Researcher: This site on the DUF2815 domain-containing protein mixes exposed aromatic rings with acidic, basic and polar side chains. How does a nanobody cover the rings while satisfying the charges around them?

The target sequence is MKIKLKDVRLAFPQLFEAKSVNGGAEAFSASFIMGPNHPSIAEVNAAIEQVAKDKWGAKSADILKGLRAQDRVCLHNGDTKTQYEGFEGNFFVSTSSKIRPLVADKDGSALSPSDGKPYSGCYVYATIELWAQDNSFGKRVNAEVKTVQFFRDGDAFTGGSRPADPDDIEDLTAGADAGALA

The starting nanobody is QVQLVESGGGLVQAGGSLRLSCAASGFTDIVLEEGWYRQAPGKEREFVAAIDFFEGSTYYADSVKGRFTISRDNAKNTVYLQMNSLKPEDTAVYYCAVNVYSGTGTPSSEIYWGQGTQVTVSS

In silico complex, binder last:
């Protein structure tokens, strides 16, 4: 099930080049941070419920209660990530893909790494696809990133090397770094 | 392709400890989870523990919760199962497994299995 996240904060983007994360296979990835009152939280929850209902039918509500308690849905509590800027007090959606997502500017034109955006800490629109896993590892609701569109600037997250707002970036930048922590 | 090599099995007395290792190589797909399953003679393979590859969340079967701990060394691509307070009921072949994302159009997943390592807990 495809949904659009609107004006969400980008974290740990690997959008232009697939990279090995935690020593695993190369993947494209991103996290999308939402404040506790962000309207996209309700849309993500509705999509999780619909995907679960399509997969597990009448038992889906009870199954989801268990999955949410075990952190086995793509919508996570940011209080589990307090070591990283931007997560505490918020929610986030974790995503990955084998296929390079479409990455666009606000006007819909394609972006490349040399454009310096989107970056960790900026705000984006994103299309994600939610899907239900049911195998020997058990049940999950996962998300794949399909598109990321730059929307507006934000304060850069520290701990990743990237261009940020001009005054801060010019004092701190040491080169062309794409900030990603995973 | 993905290769999973278990080690650390053996014979141990009840109340003892063992540490299983699973070295992984040849990843060509996105790993979603890594974990351990076990199969005792005459029984079906059962879930023991898993760790989420990216988020690091851990999951345990009720029968091992509080006694077993799963962890991952990302630099070595190795998953560990620390087994404490072992019981004769823990006697089984222990399998390392990975759940990988295999979607190219429609999202899906596949499971790869190790060869297994024997754990025997004597009374």
């Amino acid at each position: 099930m495809k949904i659009k996240l609107k004006d969400v904060r980008l974290a740990f983007p690997q959008l232009f080049e697939a990279k090995s994360v935690n020593g695993g296979a190369e993947a494209f990835s991103a996290s999308f941070i939402m404040g506790p009152n962000h309207p996209s939280i309700a849309e993500v929850n509705a999509a999780i419920e619909q995907v679960a209902k399509d997969k597990w039918g009448a038992k889906s509500a009870d199954i989801l209660k268990g999955l949410r308690a075990q952190d086995r849905v793509c919508l996570h509590n940011g209080d589990t990530k307090t070591q990283y800027e931007g997560f505490e007090g918020n929610f986030f959606v974790s995503t990955s893909s084998k296929i390079r997502p479409l990455v666009a500017d606000k006007d819909g034109s394609a972006l490349s790494p040399s454009d310096g955006k989107p970056y960790s800490g900026c705000y984006v629109y994103a299309t994600i696809e939610l899907w239900a896993q049911d195998n020997s590892f058990g049940k999950r609701v996962n998300a794949e990133v399909k598109t990321v569109q730059f929307f507006r600037d934000g304060d850069a997250f520290t701990g990743g090397s990237r261009p940020a707002d001009p005054d801060d970036i010019e004092d701190l930048t040491a080169g062309a770094d794409a900030g990603a922590l995973a | 392709q993905v290769q999973l090599v278990e080690s650390g099995g053996g014979l141990v007395q009840a109340g003892g400890s063992l540490r299983l290792s699973c070295a992984a190589s040849g990843f060509t797909d996105i790993v979603l989870e890594e974990g351990w399953y076990r199969q005792a003679p005459g029984k079906e393979r059962e879930f023991v523990a898993a760790i989420d590859f990216f988020e690091g969340s851990t999951y345990y079967a009720d029968s091992v919760k509080g006694r077993f701990t799963i962890s991952r060394d990302n630099a070595k691509n190795t998953v560990y199962l620390q087994m404490n307070s072992l019981k004769p009921e823990d006697t089984a072949v222990y399998y390392c497994a990975v759940n990988v994302y295999s979607g190219t159009g429609t999202p899906s997943s596949e499971i790869y299995w190790g060869q297994g390592t024997q754990v025997t807990v004597s009374s």

Modeller: We can follow that through substitutions, numbering each chain sequentially rather than by an antibody scheme. All structures and outcomes here are computed from predicted interfaces, not measured.

Researcher: We begin with T28->Y + N99->V + P107->M. Binder T28 in CDR1 grazes target A25. In CDR3, N99 hydrogen-bonds to target Q133 and N135 and lies against F137, while P107 rests on target E129 and W131.

Modeller: The result is inferior by the score, with no reliable pose. Valine cannot make asparagine's side-chain hydrogen bonds, which may matter, but any of the substitutions could be responsible.

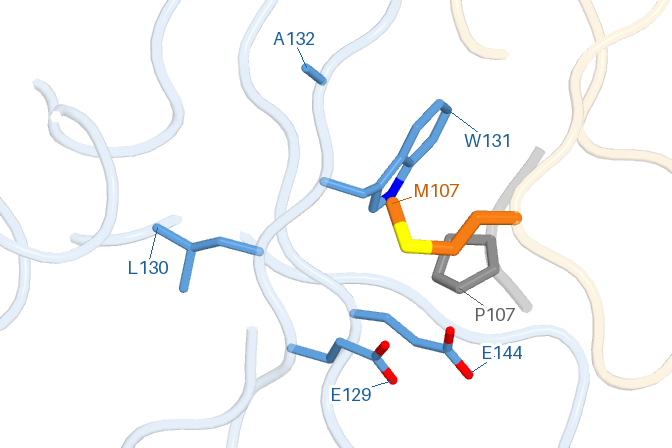
P107->M near target E129 and W131, with the variant laid onto the earlier pose, the old side chain gray, the new one orange and target residues blue. Dashes in these pictures mark polar contacts in a single prediction; the text goes by what most predictions agree on, which may be fewer bonds.

Researcher: What about F53->V + S108->K? F53 in CDR2 contacts target N22 and G24, with a backbone hydrogen bond to N22. S108 in CDR3 skims target W131.

Modeller: The modelled interaction gets stronger, and this becomes the working design. V53 keeps the backbone bond, while K108 forms a salt bridge with target E129 and lies along W131. Lysine's charged tip and hydrocarbon stem plausibly suit that pair, though the substitutions arrive together.

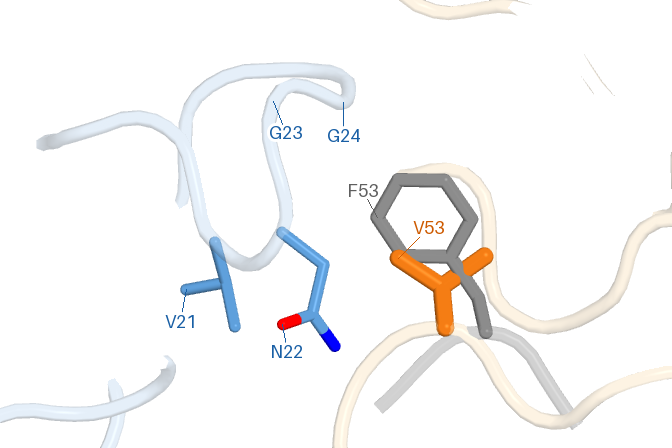
F53->V beside target V21, N22, G23 and G24.

Researcher: Next is D52->N + S102->I + S109->V. D52 in CDR2 pairs with target R140. In CDR3, S102 brushes target K98 and S109 hydrogen-bonds to target N135.

Modeller: That is a predicted loss, and the binder's placement is uncertain. Removing a charge and a hydrogen-bonding hydroxyl could both hurt, but their effects cannot be separated.

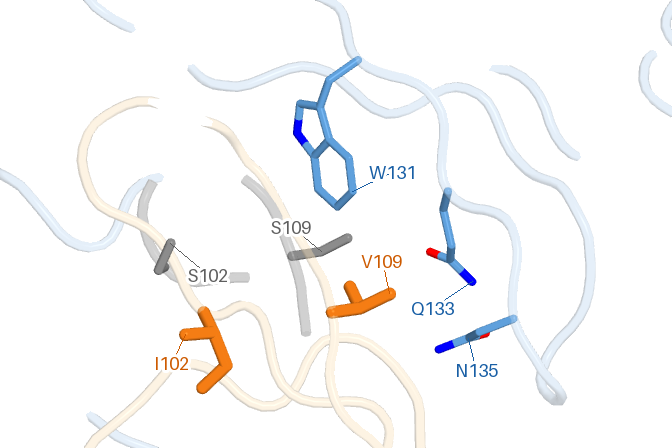
S109->V and S102->I, with target W131, Q133 and N135.

Researcher: And K108->N alone, where the lysine meets target E129 and W131?

Modeller: It is expected to reduce affinity. N108 loses the salt bridge and hardly reaches W131, suggesting that lysine's length and charge help in this design. K108 stays.

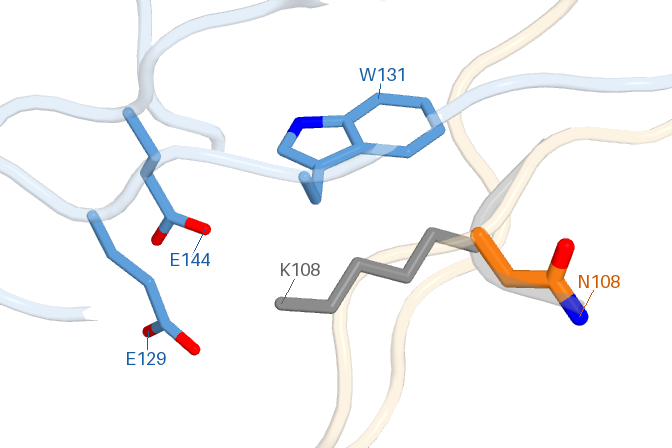
K108->N near target E129, W131 and E144.

Researcher: How does Y101->P fare? This CDR3 tyrosine lies against target W131 and E144 and hydrogen-bonds to E144.

Modeller: The modelled interaction gets much weaker, with no trustworthy pose. Proline cannot donate that bond, and its constrained backbone may distort the loop.

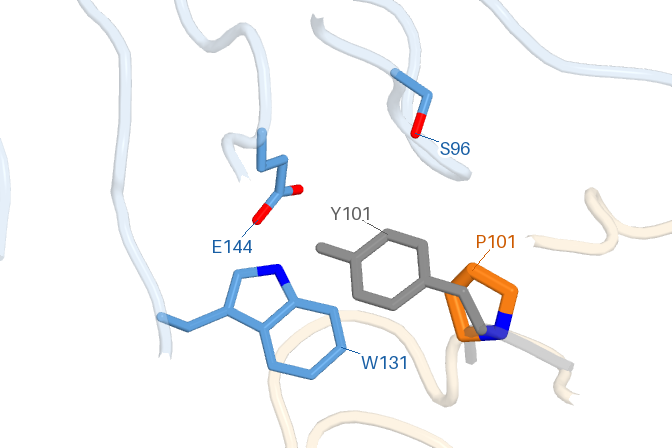
Y101->P among target S96, W131 and E144.

Researcher: F54->S changes a CDR2 ring that contacts target V21, S29 and S96.

Modeller: The score is about level, so F54 stays. Serine only brushes target N22, which suggests that the ring's contacts contribute little overall.

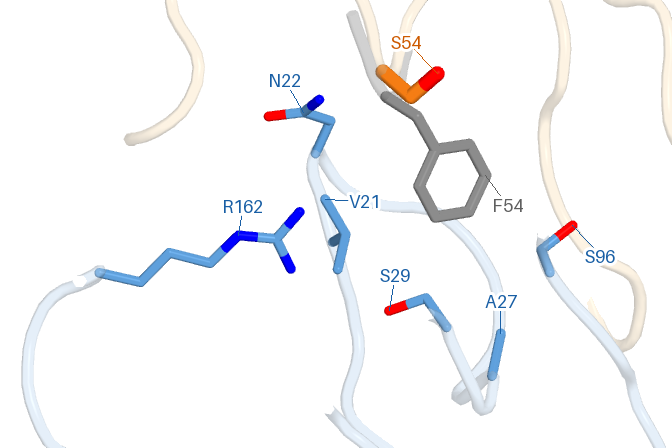
F54->S with target V21, N22, S29 and S96.

Researcher: Then comes I111->V in CDR3, where isoleucine sits against target N135, S136 and F137.

Modeller: It is a predicted gain and joins the working design. V111 keeps N135 and F137 but releases S136, as does binder Y37, while binder P107 regains target E129. The smaller side chain may let the loop settle better, though the contacts give no clear explanation.

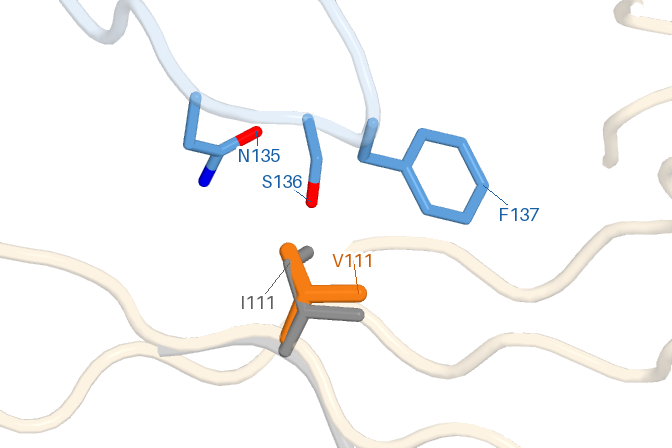
I111->V beside target N135, S136 and F137.

Researcher: Consider D29->S + E33->S + S57->G. In CDR1, D29 pairs with target K98, while E33 bridges target R72 and R140, hydrogen-bonds to Q133 and touches F137. S57 in CDR2 hydrogen-bonds to target D71.

Modeller: This is far inferior by the score, and no dependable pose emerges. Stripping acids from a basic patch is a likely cause, although no single substitution can be blamed.

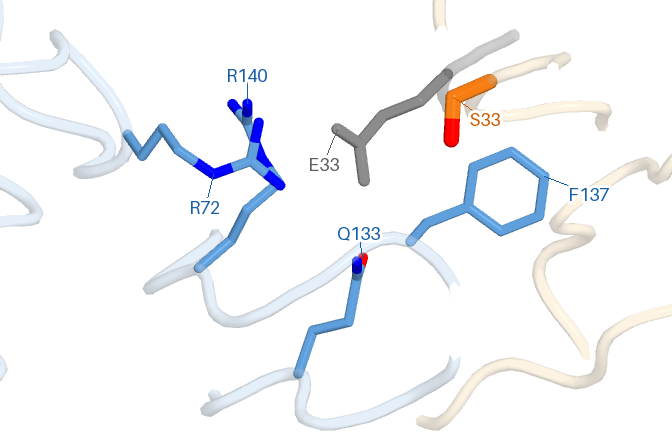
E33->S among target R72, Q133, F137 and R140.

Researcher: What happens with Y101->Q, given the tyrosine's contact with target W131 and hydrogen bond to E144?

Modeller: It is expected to enhance affinity, and it carries forward. Q101 retains both interactions and adds a hydrogen bond to target S96. A flexible amide appears to suit this polar spot, with no need for a ring.

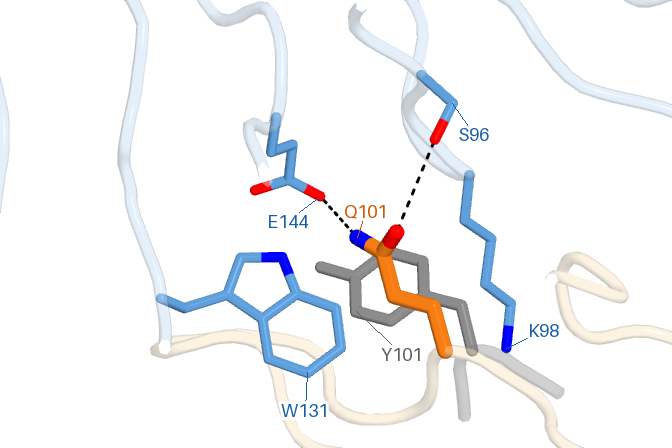
Y101->Q with target S96, K98, W131 and E144.

Researcher: Now F54->I + K108->T. F54 contacts target V21 and S96, and K108 by now only grazes target W131.

Modeller: Predicted affinity barely moves, and neither is kept. I54 skims target N22, and T108 skims W131. Lysine's salt bridge is already absent from the working design, which may explain why replacing it now matters little.

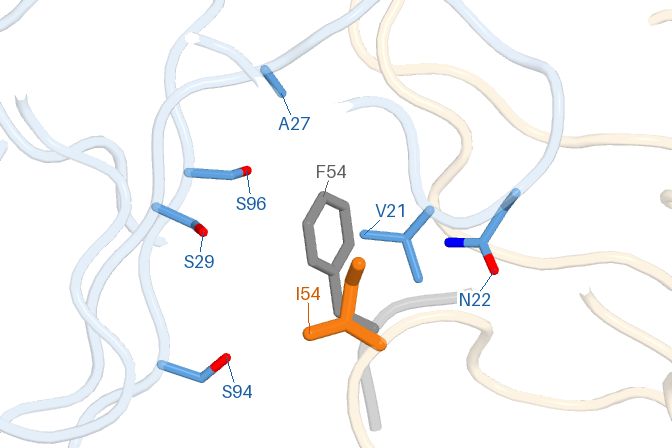
F54->I near target V21, N22 and S96.

Researcher: What of Y59->D? This CDR2 tyrosine hydrogen-bonds to the backbone of target Q70 and rests against target R72.

Modeller: The modelled interaction gets weaker. D59 makes no lasting contact, despite the nearby arginine. Aspartate is probably too short, and it sits near the like charge of target D71.

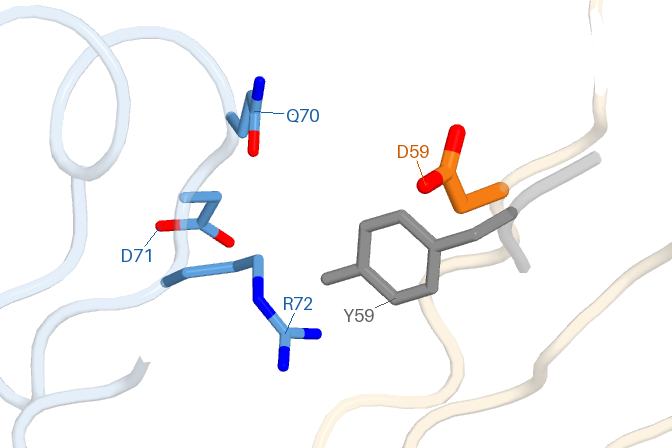
Y59->D beside target Q70, D71 and R72.

Researcher: And F54->I by itself, replacing the ring against target V21 and S96?

Modeller: There is no appreciable predicted change, so F54 remains. Isoleucine only lightly touches target V21, N22 and S96, again suggesting a tolerant position.

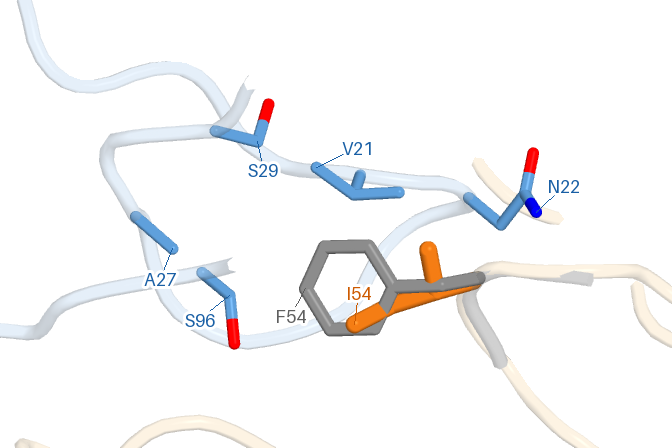
F54->I with target V21, N22, A27 and S96.

Researcher: Take A97->P + T106->D, both in CDR3. A97 contacts target F137, and T106 brushes target E129.

Modeller: The pair scores about the same and is not adopted. P97 still meets F137, while D106 has no steady partner. Hydrogen bonds elsewhere come and go, perhaps balancing out.

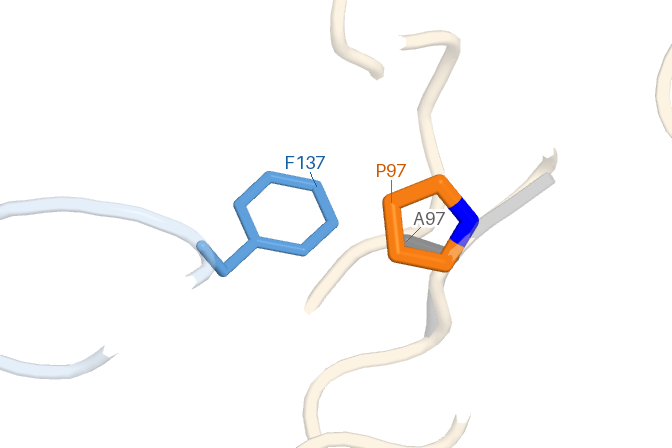
A97->P beside target F137, with the old binder laid onto the new pose.

Researcher: How about D52->Y + Q101->L? D52 has its salt bridge to target R140, and Q101 bonds to target S96 and E144 while touching W131.

Modeller: That gives a predicted loss. The pose shifts, with Y52 against R140 and L101 against target K98 and W131. Nonpolar contact seems a poor exchange for the salt bridge and hydrogen bonds, though each substitution's share is unknown.

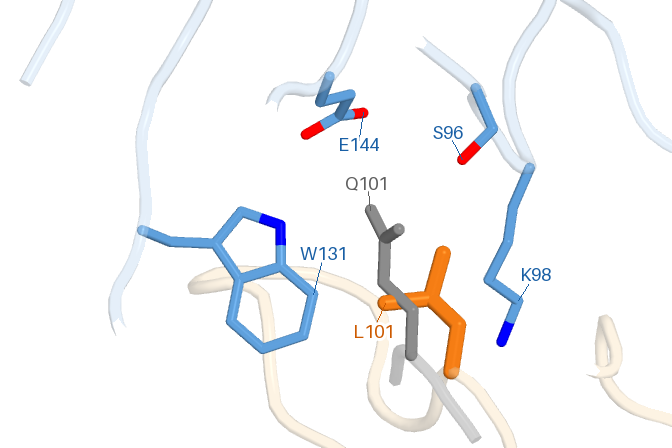
Q101->L among target S96, K98, W131 and E144.

Researcher: Next, V31->I + F54->I + S57->T. V31 in CDR1 grazes target A25, F54 contacts target V21 and S96, and S57 now only brushes target D71.

Modeller: The combination is superior by the score and becomes the working design. I31 skims target G24 and A25, I54 rests on V21, and T57 stays marginal at D71. These contacts hardly explain the gain. Since F54->I alone is neutral, the other substitutions or the combination probably matter.

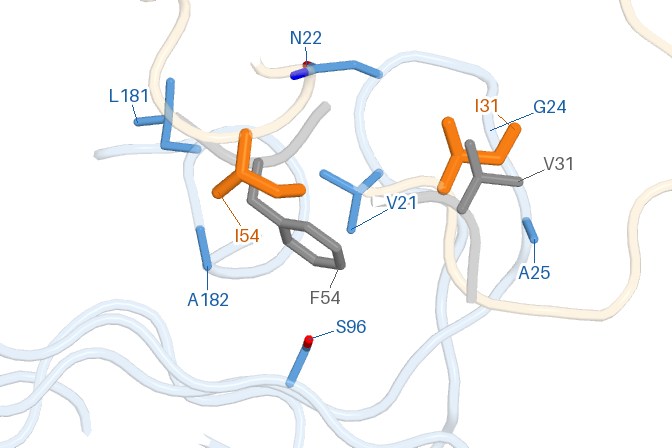
F54->I and V31->I near target V21, N22, G24 and A25.

Researcher: And I30->L + E55->Y? I30 in CDR1 nestles against target A27, S96, S97 and K98. E55 in CDR2 pairs with target K81, hydrogen-bonds to S94 and touches H76.

Modeller: This is expected to reduce affinity sharply. L30 loses K98, while Y55 lies against target F92 and S94 and trades the K81 salt bridge for a backbone hydrogen bond. Binder N74 also loses its bond to target N22. The missing charge is a plausible cause, but leucine's shape may contribute.

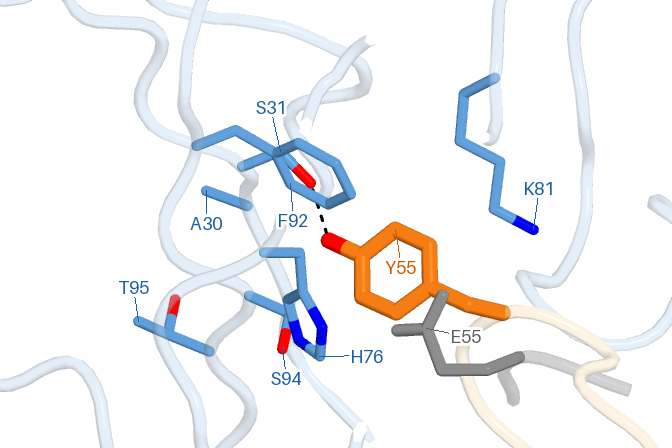
E55->Y with target H76, K81, F92 and S94.

Researcher: Which design comes out best overall?

Modeller: The one carrying V31->I + F53->V + F54->I + S57->T + Y101->Q + S108->K + I111->V. It is far superior to the start by the score, with a confidently predicted interface.

Its sequence is QVQLVESGGGLVQAGGSLRLSCAASGFTDIILEEGWYRQAPGKEREFVAAIDVIEGTTYYADSVKGRFTISRDNAKNTVYLQMNSLKPEDTAVYYCAVNVQSGTGTPKSEVYWGQGTQVTVSS

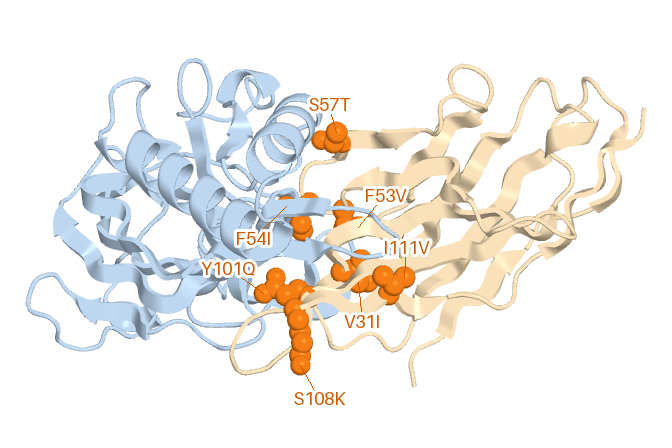
The whole final complex, with the target pale blue, the binder pale orange and side chains that differ from the start as orange spheres.

Researcher: So what does this target want from a binder?

Modeller: The predictions favor acids facing its basic residues: binder D29 at target K98, E33 at R72 and R140, D52 at R140, and E55 at K81. That evidence comes from combined substitutions. Target F137 is surrounded by binder Y37, A50, A97 and V111, with valine preferred to isoleucine at 111, while target W131 is covered by binder L32, Q101 and P107.

Beside those rings, the models favor hydrogen-bonding side chains: binder Q101 for target E144, and N99 and S109 for target N135. Binder Y59 supplies reach toward target Q70 and R72. Binder position 54 is tolerant, and lysine at 108 seems useful when it reaches target E129. The predictions argue against proline at 101, aspartate at 59, and trading the paired acids or hydrogen-bond donors for side chains that cannot fill their roles.